Tuning a minibinder against a HEAT repeat protein

The target is a HEAT repeat domain-containing protein from Oscillatoriales.

Target sequence: MDKVDYYRETNIKDQGTYIENQYNAAEQKTLAEAANEIQQLLEQLSQTYPTDTITGQMTVATEVIKEVENNLPLADRILSALRAGGTNALKQTLNHPAATFVLSALEDWQKSKEQK

Starting binder sequence: SSLAEILEEIFEELLEIFRDLVPNNPGYVEEMEEIFERFLRDLRRAGERDEEAVERLLRELFRKLAKYFPNYPNFLEKFFEKVIEFVREYLRQ

Folding the sequences together gives this model.
Amino acid sequence: MDKVDYYRETNIKDQGTYIENQYNAAEQKTLAEAANEIQQLLEQLSQTYPTDTITGQMTVATEVIKEVENNLPLADRILSALRAGGTNALKQTLNHPAATFVLSALEDWQKSKEQK
Amino acid sequence: SSLAEILEEIFEELLEIFRDLVPNNPGYVEEMEEIFERFLRDLRRAGERDEEAVERLLRELFRKLAKYFPNYPNFLEKFFEKVIEFVREYLRQ
Repeated sequence: MDKVDYYRETNIKDQGTYIENQYNAAEQKTLAEAANEIQQLLEQLSQTYPTDTITGQMTVATEVIKEVENNLPLADRILSALRAGGTNALKQTLNHPAATFVLSALEDWQKSKEQK
Repeated sequence: SSLAEILEEIFEELLEIFRDLVPNNPGYVEEMEEIFERFLRDLRRAGERDEEAVERLLRELFRKLAKYFPNYPNFLEKFFEKVIEFVREYLRQ
């Protein structure tokens, strides 16, 4: 049942657990590419919107969703990343005050696409 | 500024975000404003320094507002999580 957990090594934070690095090479590439694109969008949007407030962070998150909805290749990559590692895996690589709002909005967006 | 004033500013900005996310919702902003005004009255009655009461009232507010964001449950939950964290820091000062 948890064979993947036993074969994955602890590499980032905790030497005694296998929670980190439970993703194979293809999944890690998918996650890294999506995280990088989201990070670039966040940095671009920070030039327009304040990100030191709760509502500014929310606004940035809605703008990310709008960009994703208007870019099918980006949307496909983000959906693949969410299926591979979810918002928790992406959160570990994003570095931005709005990141958790963006990931919460992307989770809602993912569910809207999967529920039809 | 008092906690109530700060929360009112945050709520007004939430309403602007709501209009952008849910453009076809006539009458809903007025309903949400009424819900928030009741929250403010309860907050003033309980006292803004009573952290447990404030957090309970905020969670009740979230529950009542959740129906207006049916397609954004995690987004709204994150918003209230951040508001509660803000309140905790505010009250420690």

All the structures and outcomes described here are computed predictions, and none has been measured in an experiment.

The E13A variant's predicted binding to the target parallels that of the starting design. In the binder's helix 1, E13 lies against the target's T55 and forms a hydrogen bond with it. Alanine keeps the contact without the bond, which suggests that the bond adds little. The starting design stays in place.

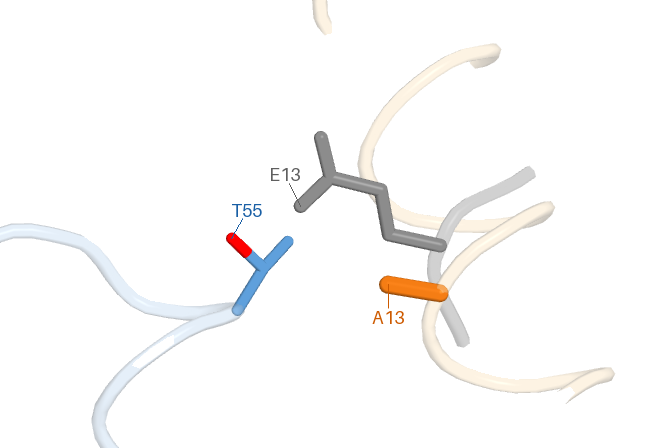
E13A beside the target's T55, with the old side chain in gray, the new one in orange and the target residue in blue. Only one of the repeated predictions is pictured each time, with dashes for its possible hydrogen bonds; the text goes by what most predictions agree on, which may be fewer bonds.

Introduced into this binder, D20E is a neutral change for predicted binding. Either acid at this helix 1 position makes a salt bridge with the target's K66 while sitting near its negatively charged E63. The longer side chain keeps the same mix of attraction and repulsion, and it is not adopted.

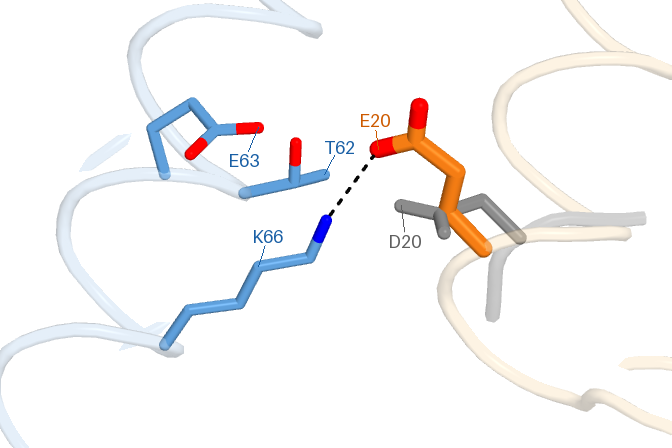
D20E with the target's T62, E63 and K66.

Were the binder to take on E13F, the expected result would be weaker binding. Phenylalanine gives up the hydrogen bond to the target's T55 but still touches it, and also reaches M58. Meanwhile, the binder's F75 slips off the target's T62, and its K78 off T100 and S104. The bulky ring may gain its local contact by unsettling the fit elsewhere.

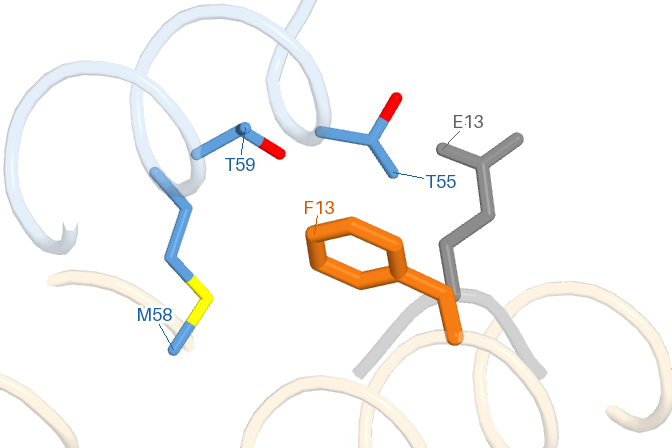
E13F with the target's T55, M58 and T59.

The F79E variant's predicted binding falls far below that of the starting design. F79, in the binder's helix 4, nestles against the target's I54, M58 and F101. With glutamate there, the binder cannot be reliably placed on the target, so there are no new contacts to read. A charge is probably very costly to bury against such a nonpolar patch.

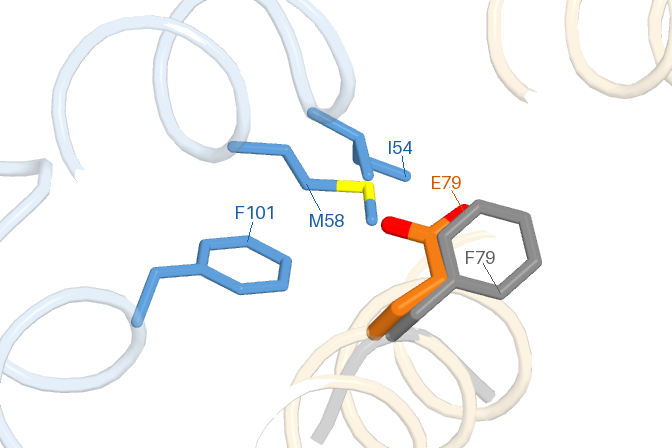
The F79E variant laid onto the earlier design's pose, with the target's I54, M58 and F101.

In one of the binder's loops, N71S is a neutral change for modelled binding. Asparagine only grazes the target's D108, as does serine. The binder's K78 loses its contact with the target's S104, apparently at little cost.

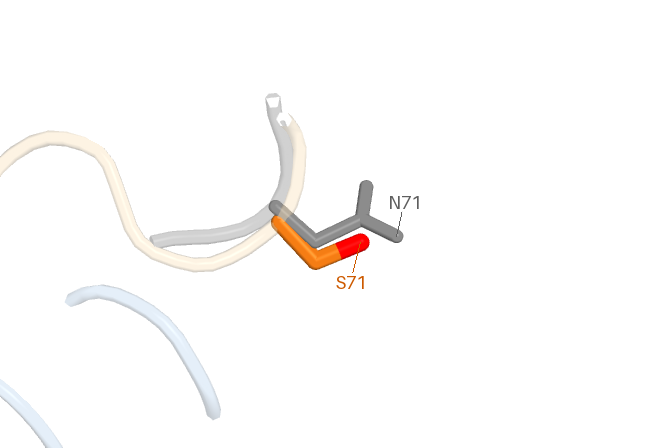
N71S, with no target residue near enough to be drawn.

With N71T instead, predicted binding would again be about the same. Threonine also just brushes the target's D108. Elsewhere the binder's Y72 settles against D108, while its F75 and K78 part from the target's T62 and S104, respectively. This peripheral position seems indifferent among these small polar side chains, and N71 stays.

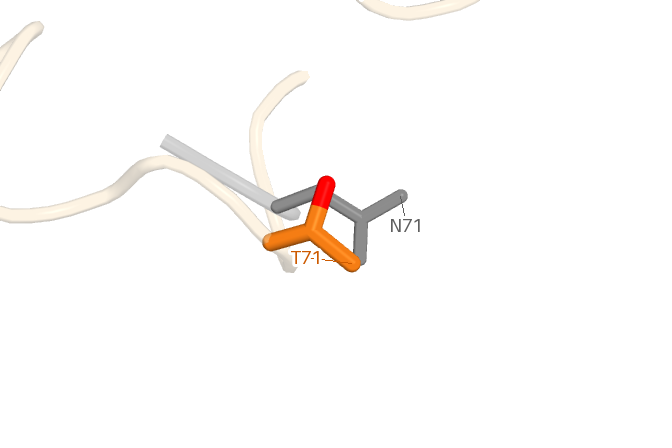
N71T, with no target residue close enough to appear.

The K78V variant's predicted binding outperforms the starting design. On helix 4, lysine lies across the target's T100, F101 and S104, while valine keeps T100 and F101. A compact hydrophobic side chain plausibly suits the threonine methyl group and the aromatic ring better than a long, charged one that loses freedom on binding. K78V is carried forward in the best design so far.

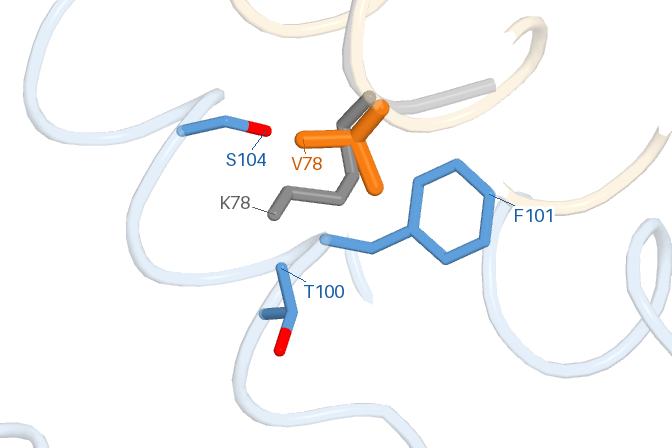
K78V with the target's T100, F101 and S104.

Added to this design, F79Y is a setback for predicted binding. Tyrosine meets the target's I54, M58 and F101 just as phenylalanine does, but the binder's L14 loses touch with M58. The extra hydroxyl has no hydrogen bond partner on the target, and may be too polar or too bulky for this patch.

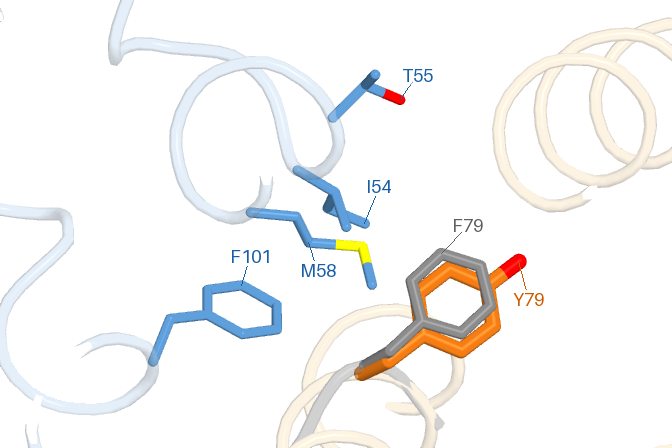
F79Y with the target's I54, T55, M58 and F101.

Were the binder to take on F75R, the result would be a large loss of predicted binding. F75, on helix 4, spreads over the target's M58, A61, T62, F101 and A105, and its backbone hydrogen bonds to D108. The arginine variant yields no trustworthy bound arrangement. Its long, charged side chain is likely a poor match for this mostly nonpolar surface.

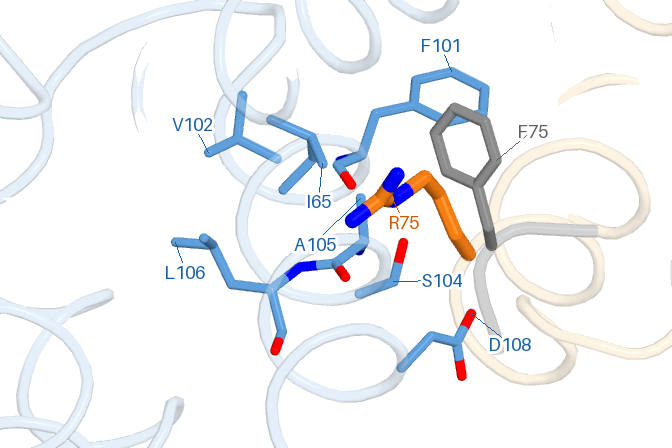
The F75R variant laid onto the earlier design's pose, with the target's I65, F101, V102, S104, A105, L106 and D108.

The N74R variant's computed binding underperforms the best design so far. Both residues at this helix 4 position touch the target's S104 and D108 and bond to D108 through the backbone, but only asparagine adds a side-chain hydrogen bond. Arginine forms no salt bridge in return, and the binder's F75 draws away from the target's A61 and T62. A well-placed short side chain seems to be worth more here than an opposite charge.

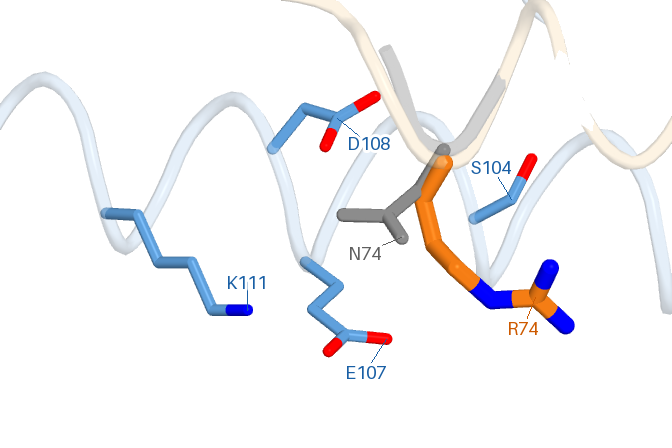
N74R with the target's S104, E107, D108 and K111.

Introduced into this binder, F75N is a setback for modelled binding. Asparagine hydrogen bonds to the target's S104 and the backbone of F101, and it preserves the contact with A105 and the backbone bond to D108. However, the ring's packing against M58, A61, T62 and F101 is gone. The new polar bonds apparently do not repay that loss.

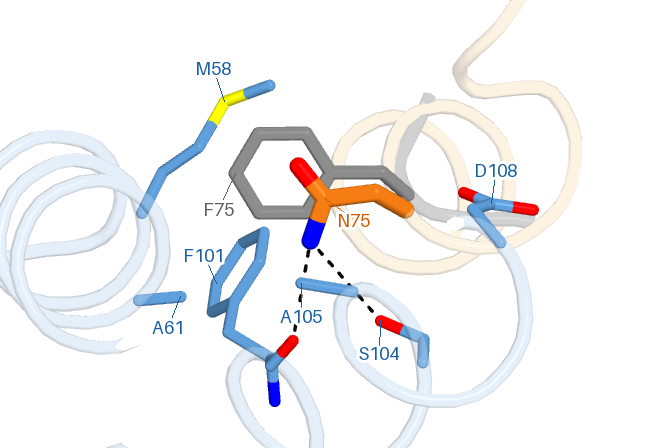
F75N, with the old binder laid onto the new pose and the target's M58, A61, F101, S104, A105 and D108 drawn.

Were the binder to adopt D20H, no real change in binding would be expected. Histidine makes no lasting contact with the target, so the salt bridge to its K66 disappears along with the repulsion from its E63. Those effects may roughly cancel, or both may be weak. The binder keeps D20.

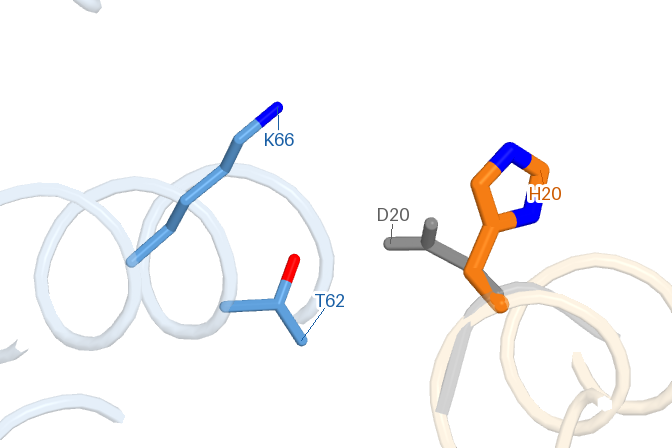
D20H with the target's T62 and K66.

The Y90F variant's predicted binding falls short of the best design so far. Neither residue at this helix 4 position holds a stable contact with the target. Even so, the binder's E13 loses its hydrogen bond to the target's T55, its F75 leaves A61 and T62, and its I17 picks up T62. The effect may be indirect, but the contacts do not explain why the hydroxyl matters.

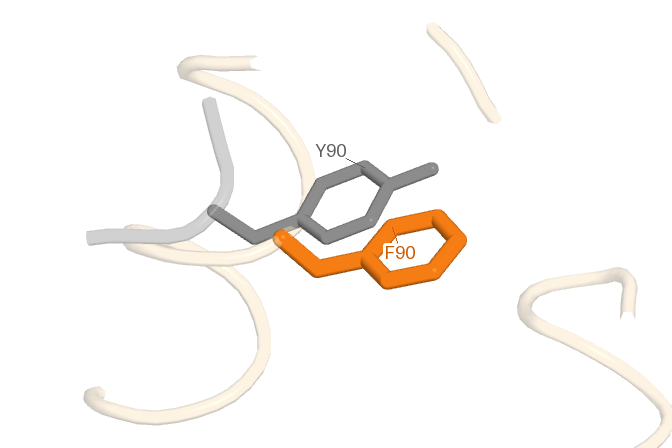
Y90F, with no target residue near enough to be shown.

Placed in this binder, V78F is a major setback for predicted binding. Phenylalanine touches the target's T100 and F101, as valine does. Farther off, the binder's E13 loses its bond to the target's T55 and its F75 loses A61, while its Y72 gains D108. These shifts hardly account for so large a drop, though a rigid ring may crowd a site that accommodates compact valine or flexible lysine.

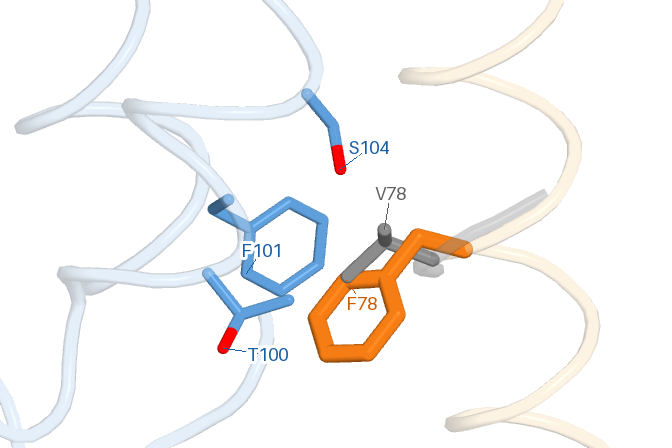
V78F with the target's T100, F101 and S104.

With I17V, the binder's predicted binding would stay about level. In the best design so far, this helix 1 isoleucine rests on the target's T55 and M58, while the shorter valine reaches only M58. The binder's I10 now meets the target's I54, and its E13 touches M58 and moves its hydrogen bond from T55 to T59, although its F75 loses A61 and T62. Gains and losses appear to balance, and I17 is retained.

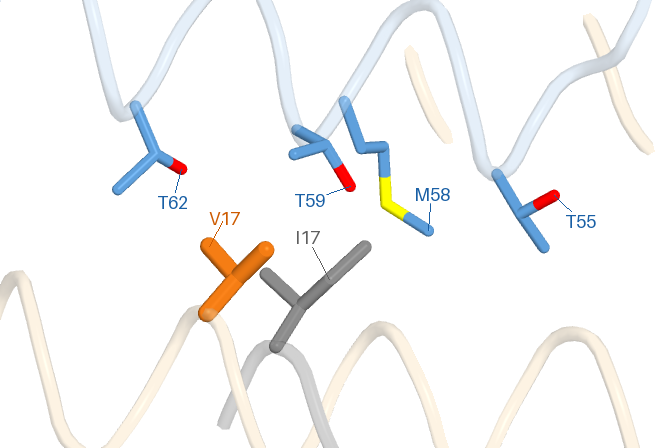
I17V with the target's T55, M58, T59 and T62.

The F75L variant's predicted binding outperforms the best design so far. Leucine holds on to the target's M58 and F101 and the backbone bond to D108, while letting go of A61, T62 and A105. The contacts alone do not explain the gain. Leucine may fit more comfortably than the ring while keeping the hydrophobic character that arginine and asparagine lack. F75L is carried forward alongside K78V.

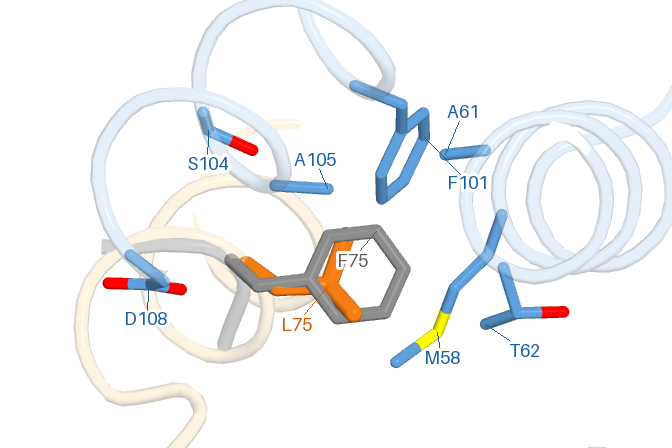
F75L with the target's M58, A61, T62, F101, S104, A105 and D108.

Introduced into this updated binder, Y72A is a neutral change for computed binding. Tyrosine and alanine both merely skim the target's D108 from the loop, so the ring seems to contribute little to the interface. The substitution is not kept.

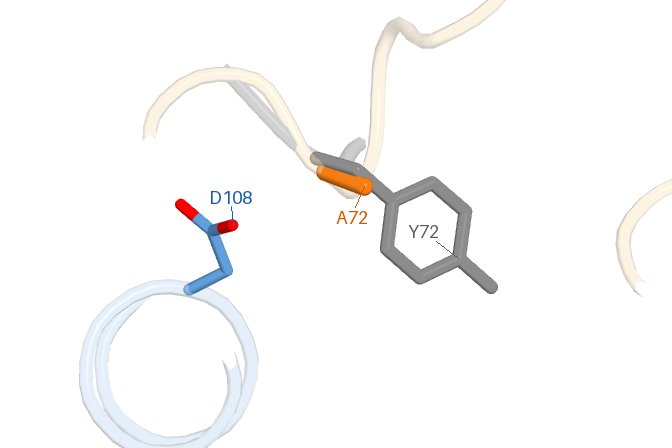
Y72A with the target's D108.

Were the binder to take on P73A, predicted binding would be essentially unchanged. Proline, in helix 4, sits against the target's D108, which alanine scarcely reaches. That contact looks dispensable, but removing it brings no benefit, and P73 stays.

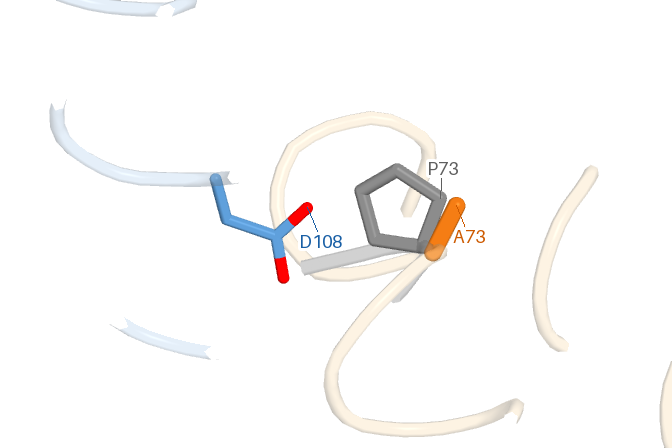
P73A with the target's D108.

The best design overall is K78V/F75L. Its predicted binding is far better than that of the starting design, and its interface is modelled with confidence.

Final binder sequence: SSLAEILEEIFEELLEIFRDLVPNNPGYVEEMEEIFERFLRDLRRAGERDEEAVERLLRELFRKLAKYFPNYPNLLEVFFEKVIEFVREYLRQ

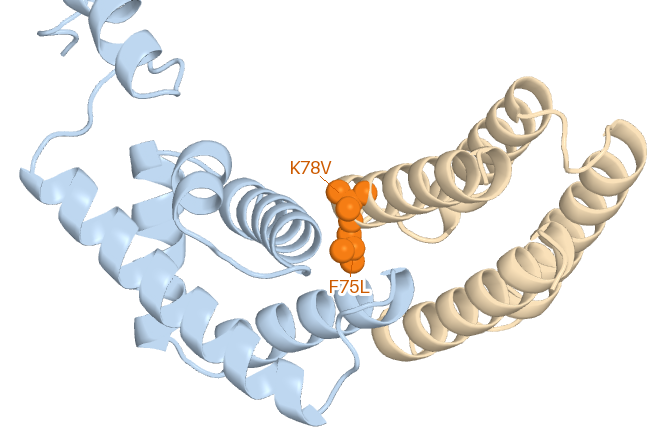
The whole final complex, with the target in pale blue, the binder in pale orange and the changed side chains, L75 and V78, as orange spheres.

The predictions favor a binder that covers the target's nonpolar I54, M58 and F101 with hydrophobic side chains of well-matched size. Binder positions 75, 78 and 79, all on helix 4, appear to carry the interface. Among the residues tried, leucine does best at 75, valine at 78 and phenylalanine at 79. Beside them, asparagine is favored over arginine at 74, where its side chain joins the backbone of positions 74 and 75 in hydrogen bonding to the target's D108. The binder's L14, L21 and K82 also lie against the target, but their preferences are untested.

The edges are more forgiving. Predicted binding holds with alanine at binder positions 13, 72 or 73, valine at 17, glutamate or histidine at 20, and serine or threonine at 71, though none of these improves it.

What the predictions disfavor most is glutamate at binder position 79, arginine at 75 and a bulky ring at 78. They also argue against neutral polar groups at 75 or 79, phenylalanine at 13, and removing the hydroxyl of Y90, even though it lies outside the interface. On this target, they favor a snug nonpolar fit around M58 and F101 over larger side chains or extra contacts for their own sake.